# A nanobody against a deazaflavin-dependent nitroreductase

A glycine lies just past a short, arginine-rich loop of the target, with no side chain to cover its backbone. The site runs from there across neighbouring strands to the end of a helix. The target is a deazaflavin-dependent nitroreductase family protein from Actinomycetes, possibly a single domain of it, and the binder is a nanobody. All structures and changes in binding described here come from computation, and none from measurement.

Target sequence: MPIPHFVTGFNKRYTNRALVHLAGRGPFVELEHVGRRTGAVYRVPLVALRHGERVTIALTYGPNVDWLKNLRAAGGGRMHLGTRLLQLGPPRRLPTADGLQRMPRVARPILPLTGTTDFIELDIRSEAPFAGW

Starting nanobody: QVQLVETGGGLVQAGGSLRLSCAASGNISSIKVYGWFRQAPGKQRELVAAILDESIILYADSVKGRFTISRDNTKGSVYLQMNSLKPEDTAVYYCAAQDKRRKNNKYDYWGRGTQVTVSS

Numbering is sequential along each chain and follows no antibody scheme. At the start, the binder's CDR2 lies over target V34 and the stretch from A73 to R78, while its CDR3 meets the glycine, G39, and the strand beyond. In CDR1, binder K32 forms a salt bridge with target E32.

## CDR2 and the surface around target V34

The first variant, L to D at position 58, is predicted to weaken binding greatly. This CDR2 leucine rests against target R36 and A73, and with aspartate the model finds no reliable placement for the binder. An acid might seem a good partner for arginine, but the cost of partly burying its charge probably outweighs any attraction. The starting design stays.

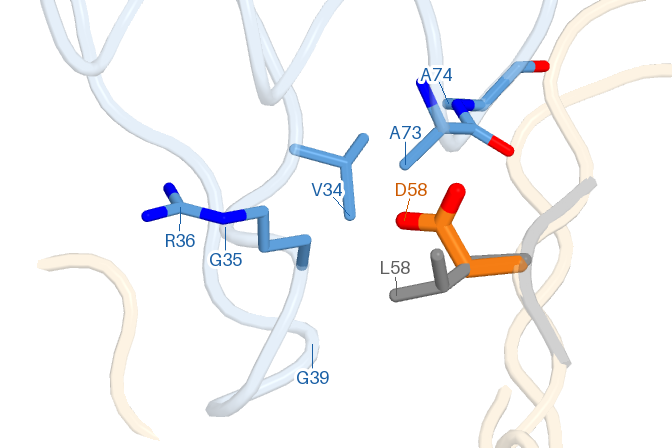
L to D at position 58, overlaid on the earlier pose near target V34, R36 and A73, with the old side chain gray, the new one orange and target residues blue. Throughout, dashed lines are the polar contacts of just the one model drawn; the text counts only contacts that most of the models share.

Two CDR2 mutations, D to S at position 53 and S to T at position 55, together make the nanobody more likely to bind, by the model. Position 53 only grazes target Q87, before and after. Binder S55 hydrogen-bonds to target R125, whereas threonine just brushes A74, G75 and R125. These contacts do not explain the gain, and neither mutation can be credited alone. Both are carried forward.

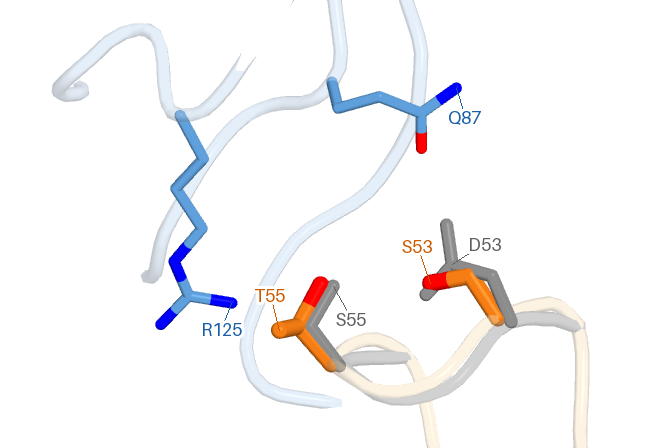
D to S at position 53 and S to T at position 55, with target Q87 and R125.

L to V at position 58 is predicted to be helpful. The shorter side chain keeps the contact with target R36 and exchanges A73 for V34 and A74. Nearby, binder L47 gains contact with target T38, and binder A50 with G39. A smaller residue seems to let this face of the nanobody settle closer. The variant becomes the best design so far.

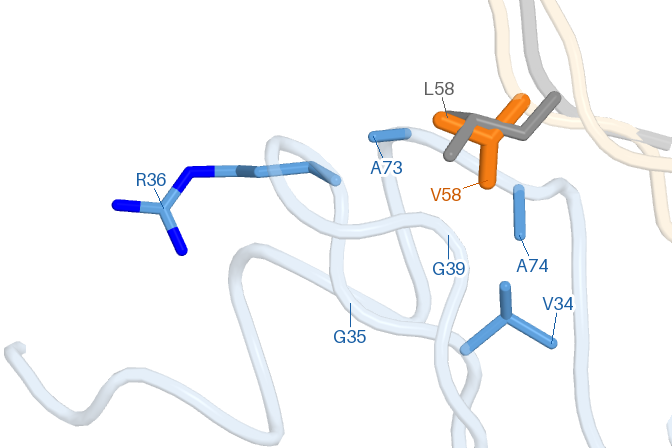
L to V at position 58, among target V34, R36, A73 and A74.

With L to Y at position 52, binding is predicted to weaken. The CDR2 leucine covers target V34 and R78. Tyrosine keeps both, reaches V41 and hydrogen-bonds to E32 and R78, so the contacts alone do not account for the loss. One possibility is that the new bonds fail to repay the cost of taking water away from charged groups. Leucine stays.

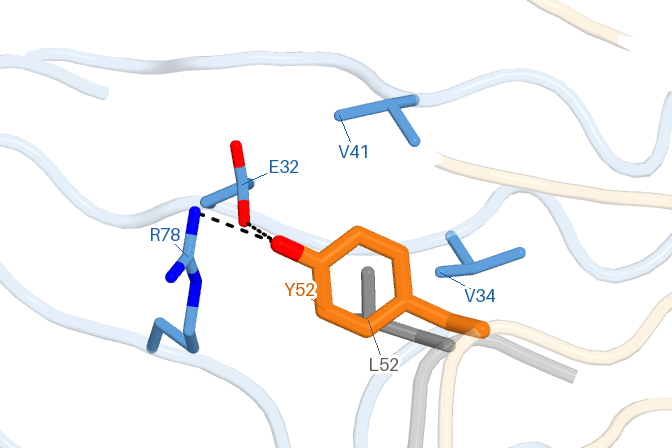
L to Y at position 52, with target E32, V34, V41 and R78.

Combining A to L at position 50 with V to Q at position 58 is predicted to be very harmful. Binder A50 sits against target G39, and V58 against V34, R36 and A74; the variant has no dependable bound arrangement. Both CDR2 side chains grow, so crowding is plausible, though either could be responsible. Neither is kept.

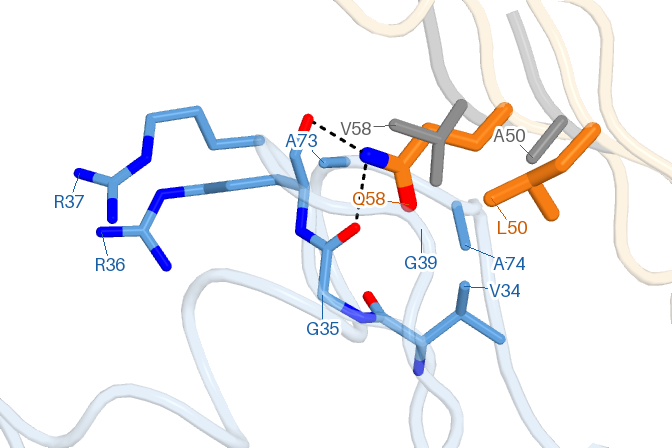
A to L at position 50 and V to Q at position 58, near target V34, R36, G39 and A74.

## Both sides of the target's R36 to T38 loop

In CDR3, Q to I at position 98 is predicted to strengthen binding. Glutamine's hydrogen bond to the backbone of target G39 gives way to a nonpolar contact with A40. Binder N105 also shifts from target Y42 to V41, where it forms a backbone-to-backbone hydrogen bond, while binder K32 loses contact with V41 and A50 loosens from G39. Isoleucine may help by letting CDR3 lie along the target strand. This is now the best design so far.

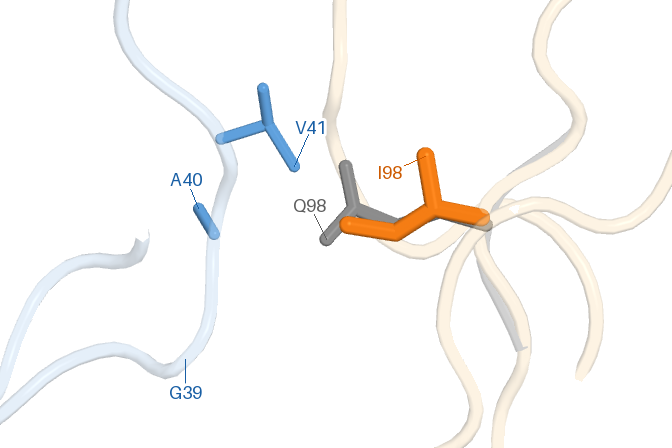
Q to I at position 98, beside target G39, A40 and V41.

A variant carrying A to N at position 50 and L to Y at position 52 is far less likely to bind, by the model. Alanine only skims target V34 and G39, whereas asparagine hydrogen-bonds to the G39 backbone. Tyrosine again bonds to E32 and R78, but binder L47 loses target T38. The drop exceeds that for tyrosine alone, hinting that asparagine adds strain, although the earlier comparison lacked I98. Both mutations are dropped.

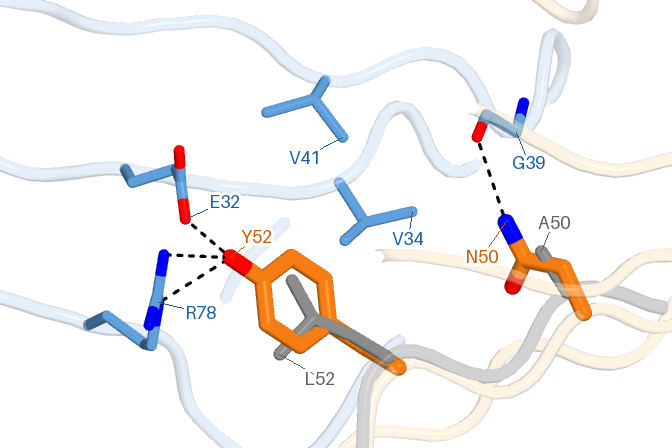
A to N at position 50 and L to Y at position 52, with target E32, V34, G39 and R78.

V to W at position 58 is predicted to weaken binding severely. Valine fits among target V34, R36 and A74, but with tryptophan no convincing complex emerges. The indole is probably too large for this space, however well it might suit a nonpolar surface. Valine remains.

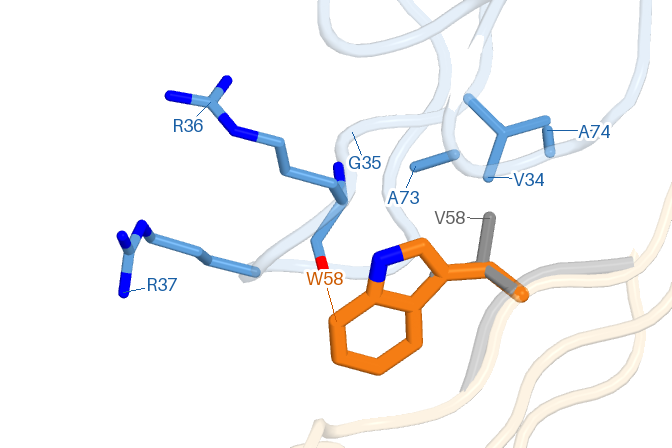
V to W at position 58, overlaid on the earlier pose near target V34, R36 and A74.

## CDR3 and the strand from target G39 to R43

The mutation I to F at position 98 is predicted to be very harmful. Phenylalanine keeps the contact with target A40 and extends to V41. Binder N105, however, loses its backbone bond and side contact with V41 and returns to Y42. The ring appears to take the space that N105 needs against the strand, and isoleucine is retained.

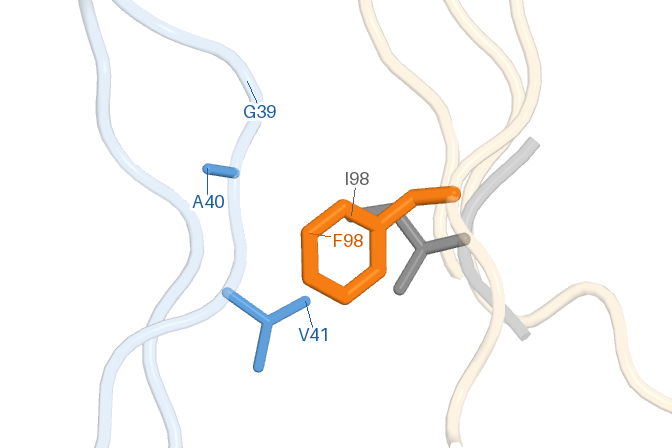
I to F at position 98, beside target G39, A40 and V41.

S to L at position 53, paired with N to M at position 105, leaves the nanobody much less likely to bind, by the model. Binder S53 has no consistent target contact, while N105 holds the backbone of V41. The variant cannot be placed with any certainty. Either mutation might disturb the shape of its own loop, and the pair is discarded.

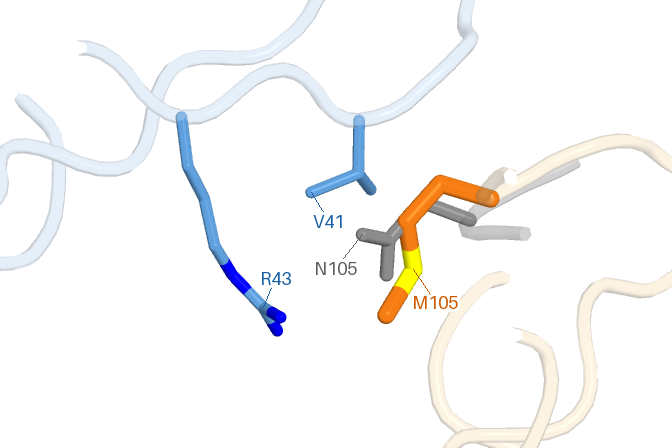
N to M at position 105, with target V41 and R43.

On its own, N to W at position 105 is predicted to weaken binding sharply. Tryptophan preserves the backbone bond and contact with target V41 and adds R43, and binder K32 regains V41. Nothing in these contacts explains the loss. Asparagine tolerates backbone angles that bulkier residues disfavor, so loop strain is one possibility. N105 stays.

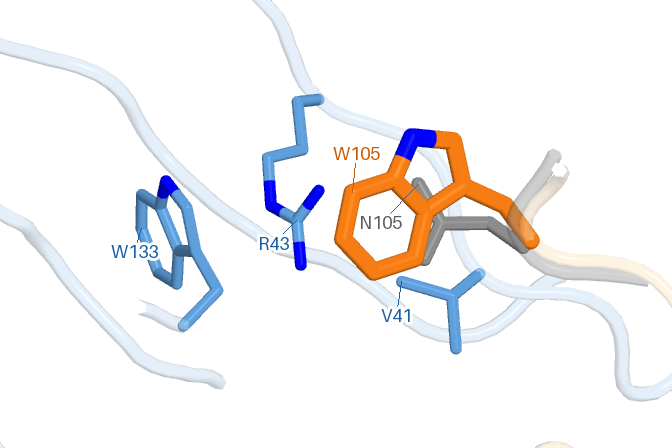
N to W at position 105, with target V41, R43 and W133.

For Y to T at position 107, the predicted effect is very harmful. This CDR3 tyrosine lies against target G39 and hydrogen-bonds to its backbone; with threonine, the model settles on no trustworthy complex. Glycine leaves room for a flat ring to approach the main chain, and threonine is probably too short to take over. Tyrosine is kept.

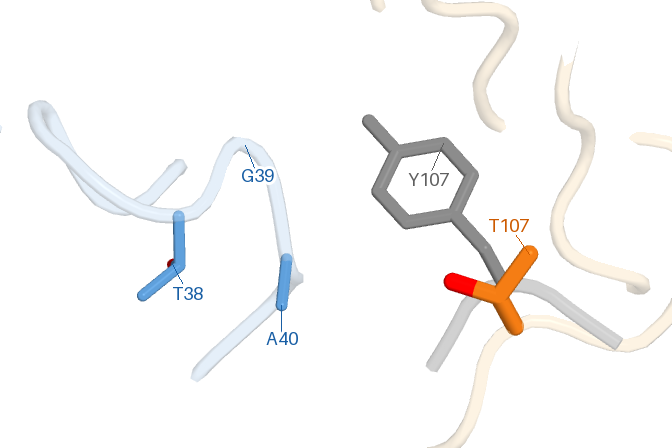
Y to T at position 107, overlaid on the earlier pose near target T38, G39 and A40.

Together, N to Y at position 105 and Y to W at position 107 are predicted to weaken binding greatly. Binder Y105 touches target Y42 and lacks the backbone bond to V41, which binder K32 now contacts. W107 still covers G39, but its hydrogen bond goes to the backbone of T38. CDR3 seems to slip from its alignment with the strand, though the blame cannot be divided. Neither mutation is adopted.

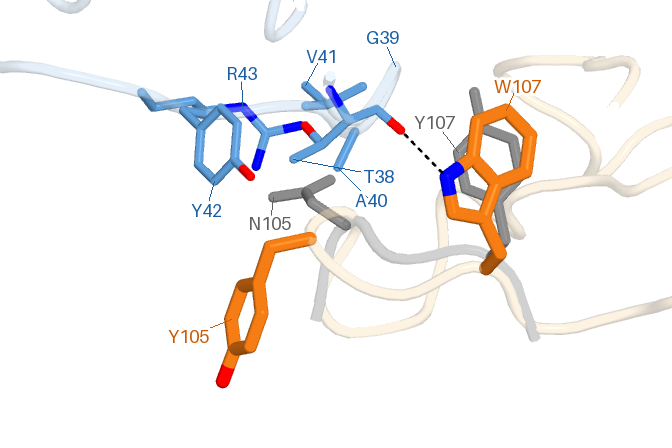
N to Y at position 105 and Y to W at position 107, along target T38 to R43.

## The helix end and the neighbouring strands

I to P at position 56, with K to L at position 100, is predicted to be very harmful. In CDR2, I56 lies across target G76 and G77; in CDR3, K100 has only a glancing contact with W133. No credible binding arrangement is found. Proline may distort the backbone beside binder I57, which bonds to target A74, but an effect of L100 cannot be excluded. Both are set aside.

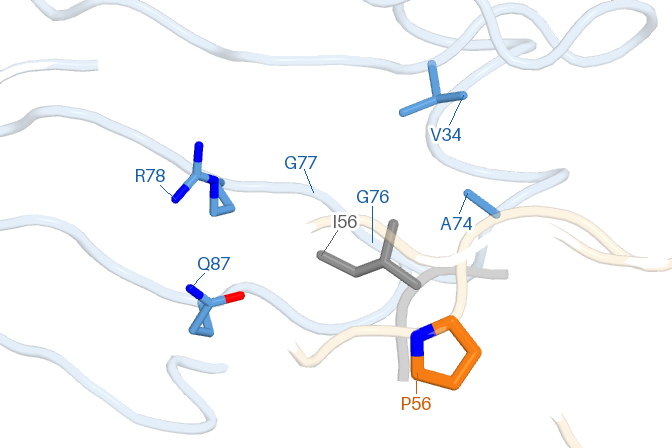
I to P at position 56, near target A74, G76, G77 and R78.

After I to Y at position 56, the nanobody is far less likely to bind, by the model. Tyrosine keeps target G76 and G77, adds contact with V34 and A74, and hydrogen-bonds to the backbone of E32 and V34. Meanwhile, binder I57 and N105 lose their backbone bonds to A74 and V41, and I98 leaves A40. The ring seems to make its own contacts by shifting the whole nanobody. Isoleucine stays.

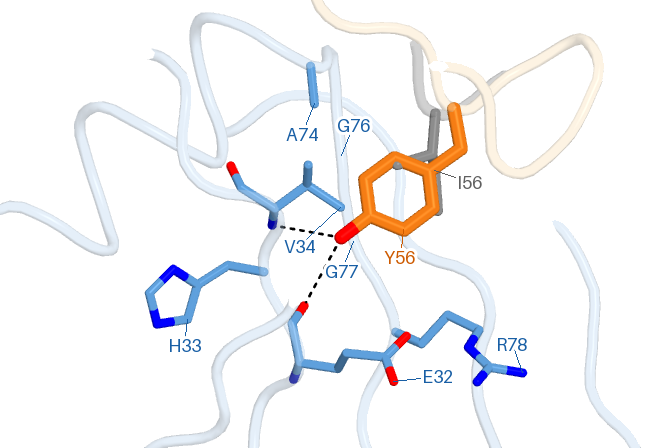
I to Y at position 56, with target E32, V34, A74, G76 and G77.

I to W at position 98 is predicted to weaken binding markedly. Like phenylalanine, tryptophan spreads from target A40 onto V41, and binder N105 again gives up V41 and its backbone bond for Y42. The repeated pattern supports a size limit here, and I98 remains.

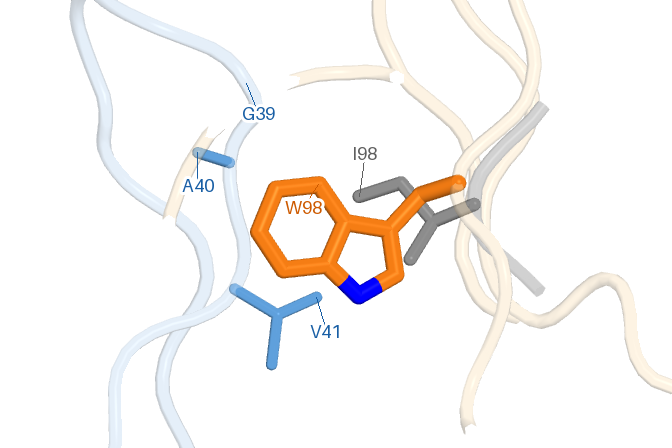
I to W at position 98, beside target G39, A40 and V41.

V to S at position 58 is predicted to be harmless, leaving binding about the same. Serine touches target A74 but loses valine's contacts with V34 and R36. This suggests that being small and uncharged matters more here than being hydrophobic. With no clear gain, valine is kept.

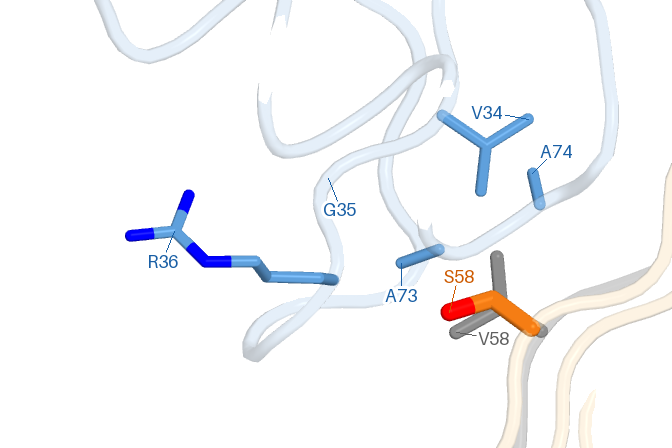
V to S at position 58, near target V34, R36 and A74.

## What the target wants from a binder

The best design overall carries D to S at position 53, S to T at position 55, L to V at position 58 and Q to I at position 98. By the model, it is far more likely to bind than the starting nanobody, and its interface is predicted with confidence.

Final nanobody: QVQLVETGGGLVQAGGSLRLSCAASGNISSIKVYGWFRQAPGKQRELVAAILSETIIVYADSVKGRFTISRDNTKGSVYLQMNSLKPEDTAVYYCAAIDKRRKNNKYDYWGRGTQVTVSS

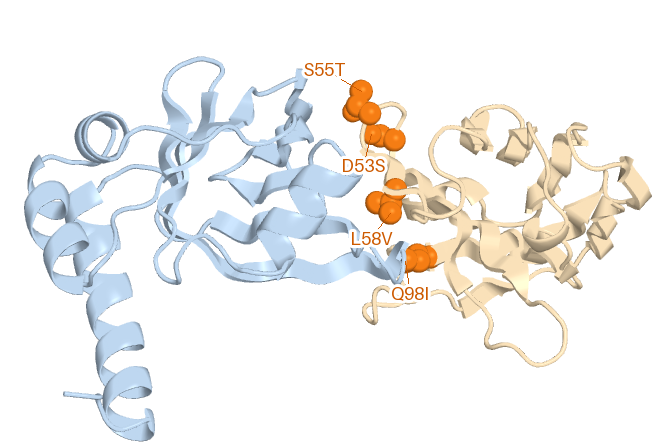
The final complex, with the target pale blue, the binder pale orange and the side chains that differ from the start as orange spheres.

The predictions favor a binder that lies close to the target's exposed backbone, with I57 bonded to target A74, N105 to V41 and Y107 to G39. Around these anchors, they favor aliphatic side chains: leucine at 52 over target V34 and R78, isoleucine at 56 over G76 and G77, and isoleucine at 98 against A40. Position 58 does best with a small, uncharged residue such as valine or serine. S53 and T55 are favored as a pair, and A50 is best left small, although it was never changed alone. Binder L47 against the R37 to G39 stretch and the K32 salt bridge to target E32 persist, but are untested.

The predictions argue against aromatic rings at 52, 56, 98 and 105, aspartate or tryptophan at 58, and shortening Y107 to threonine. On this surface, an added hydrogen bond or contact is a poor guide to predicted binding, especially when it displaces a backbone anchor.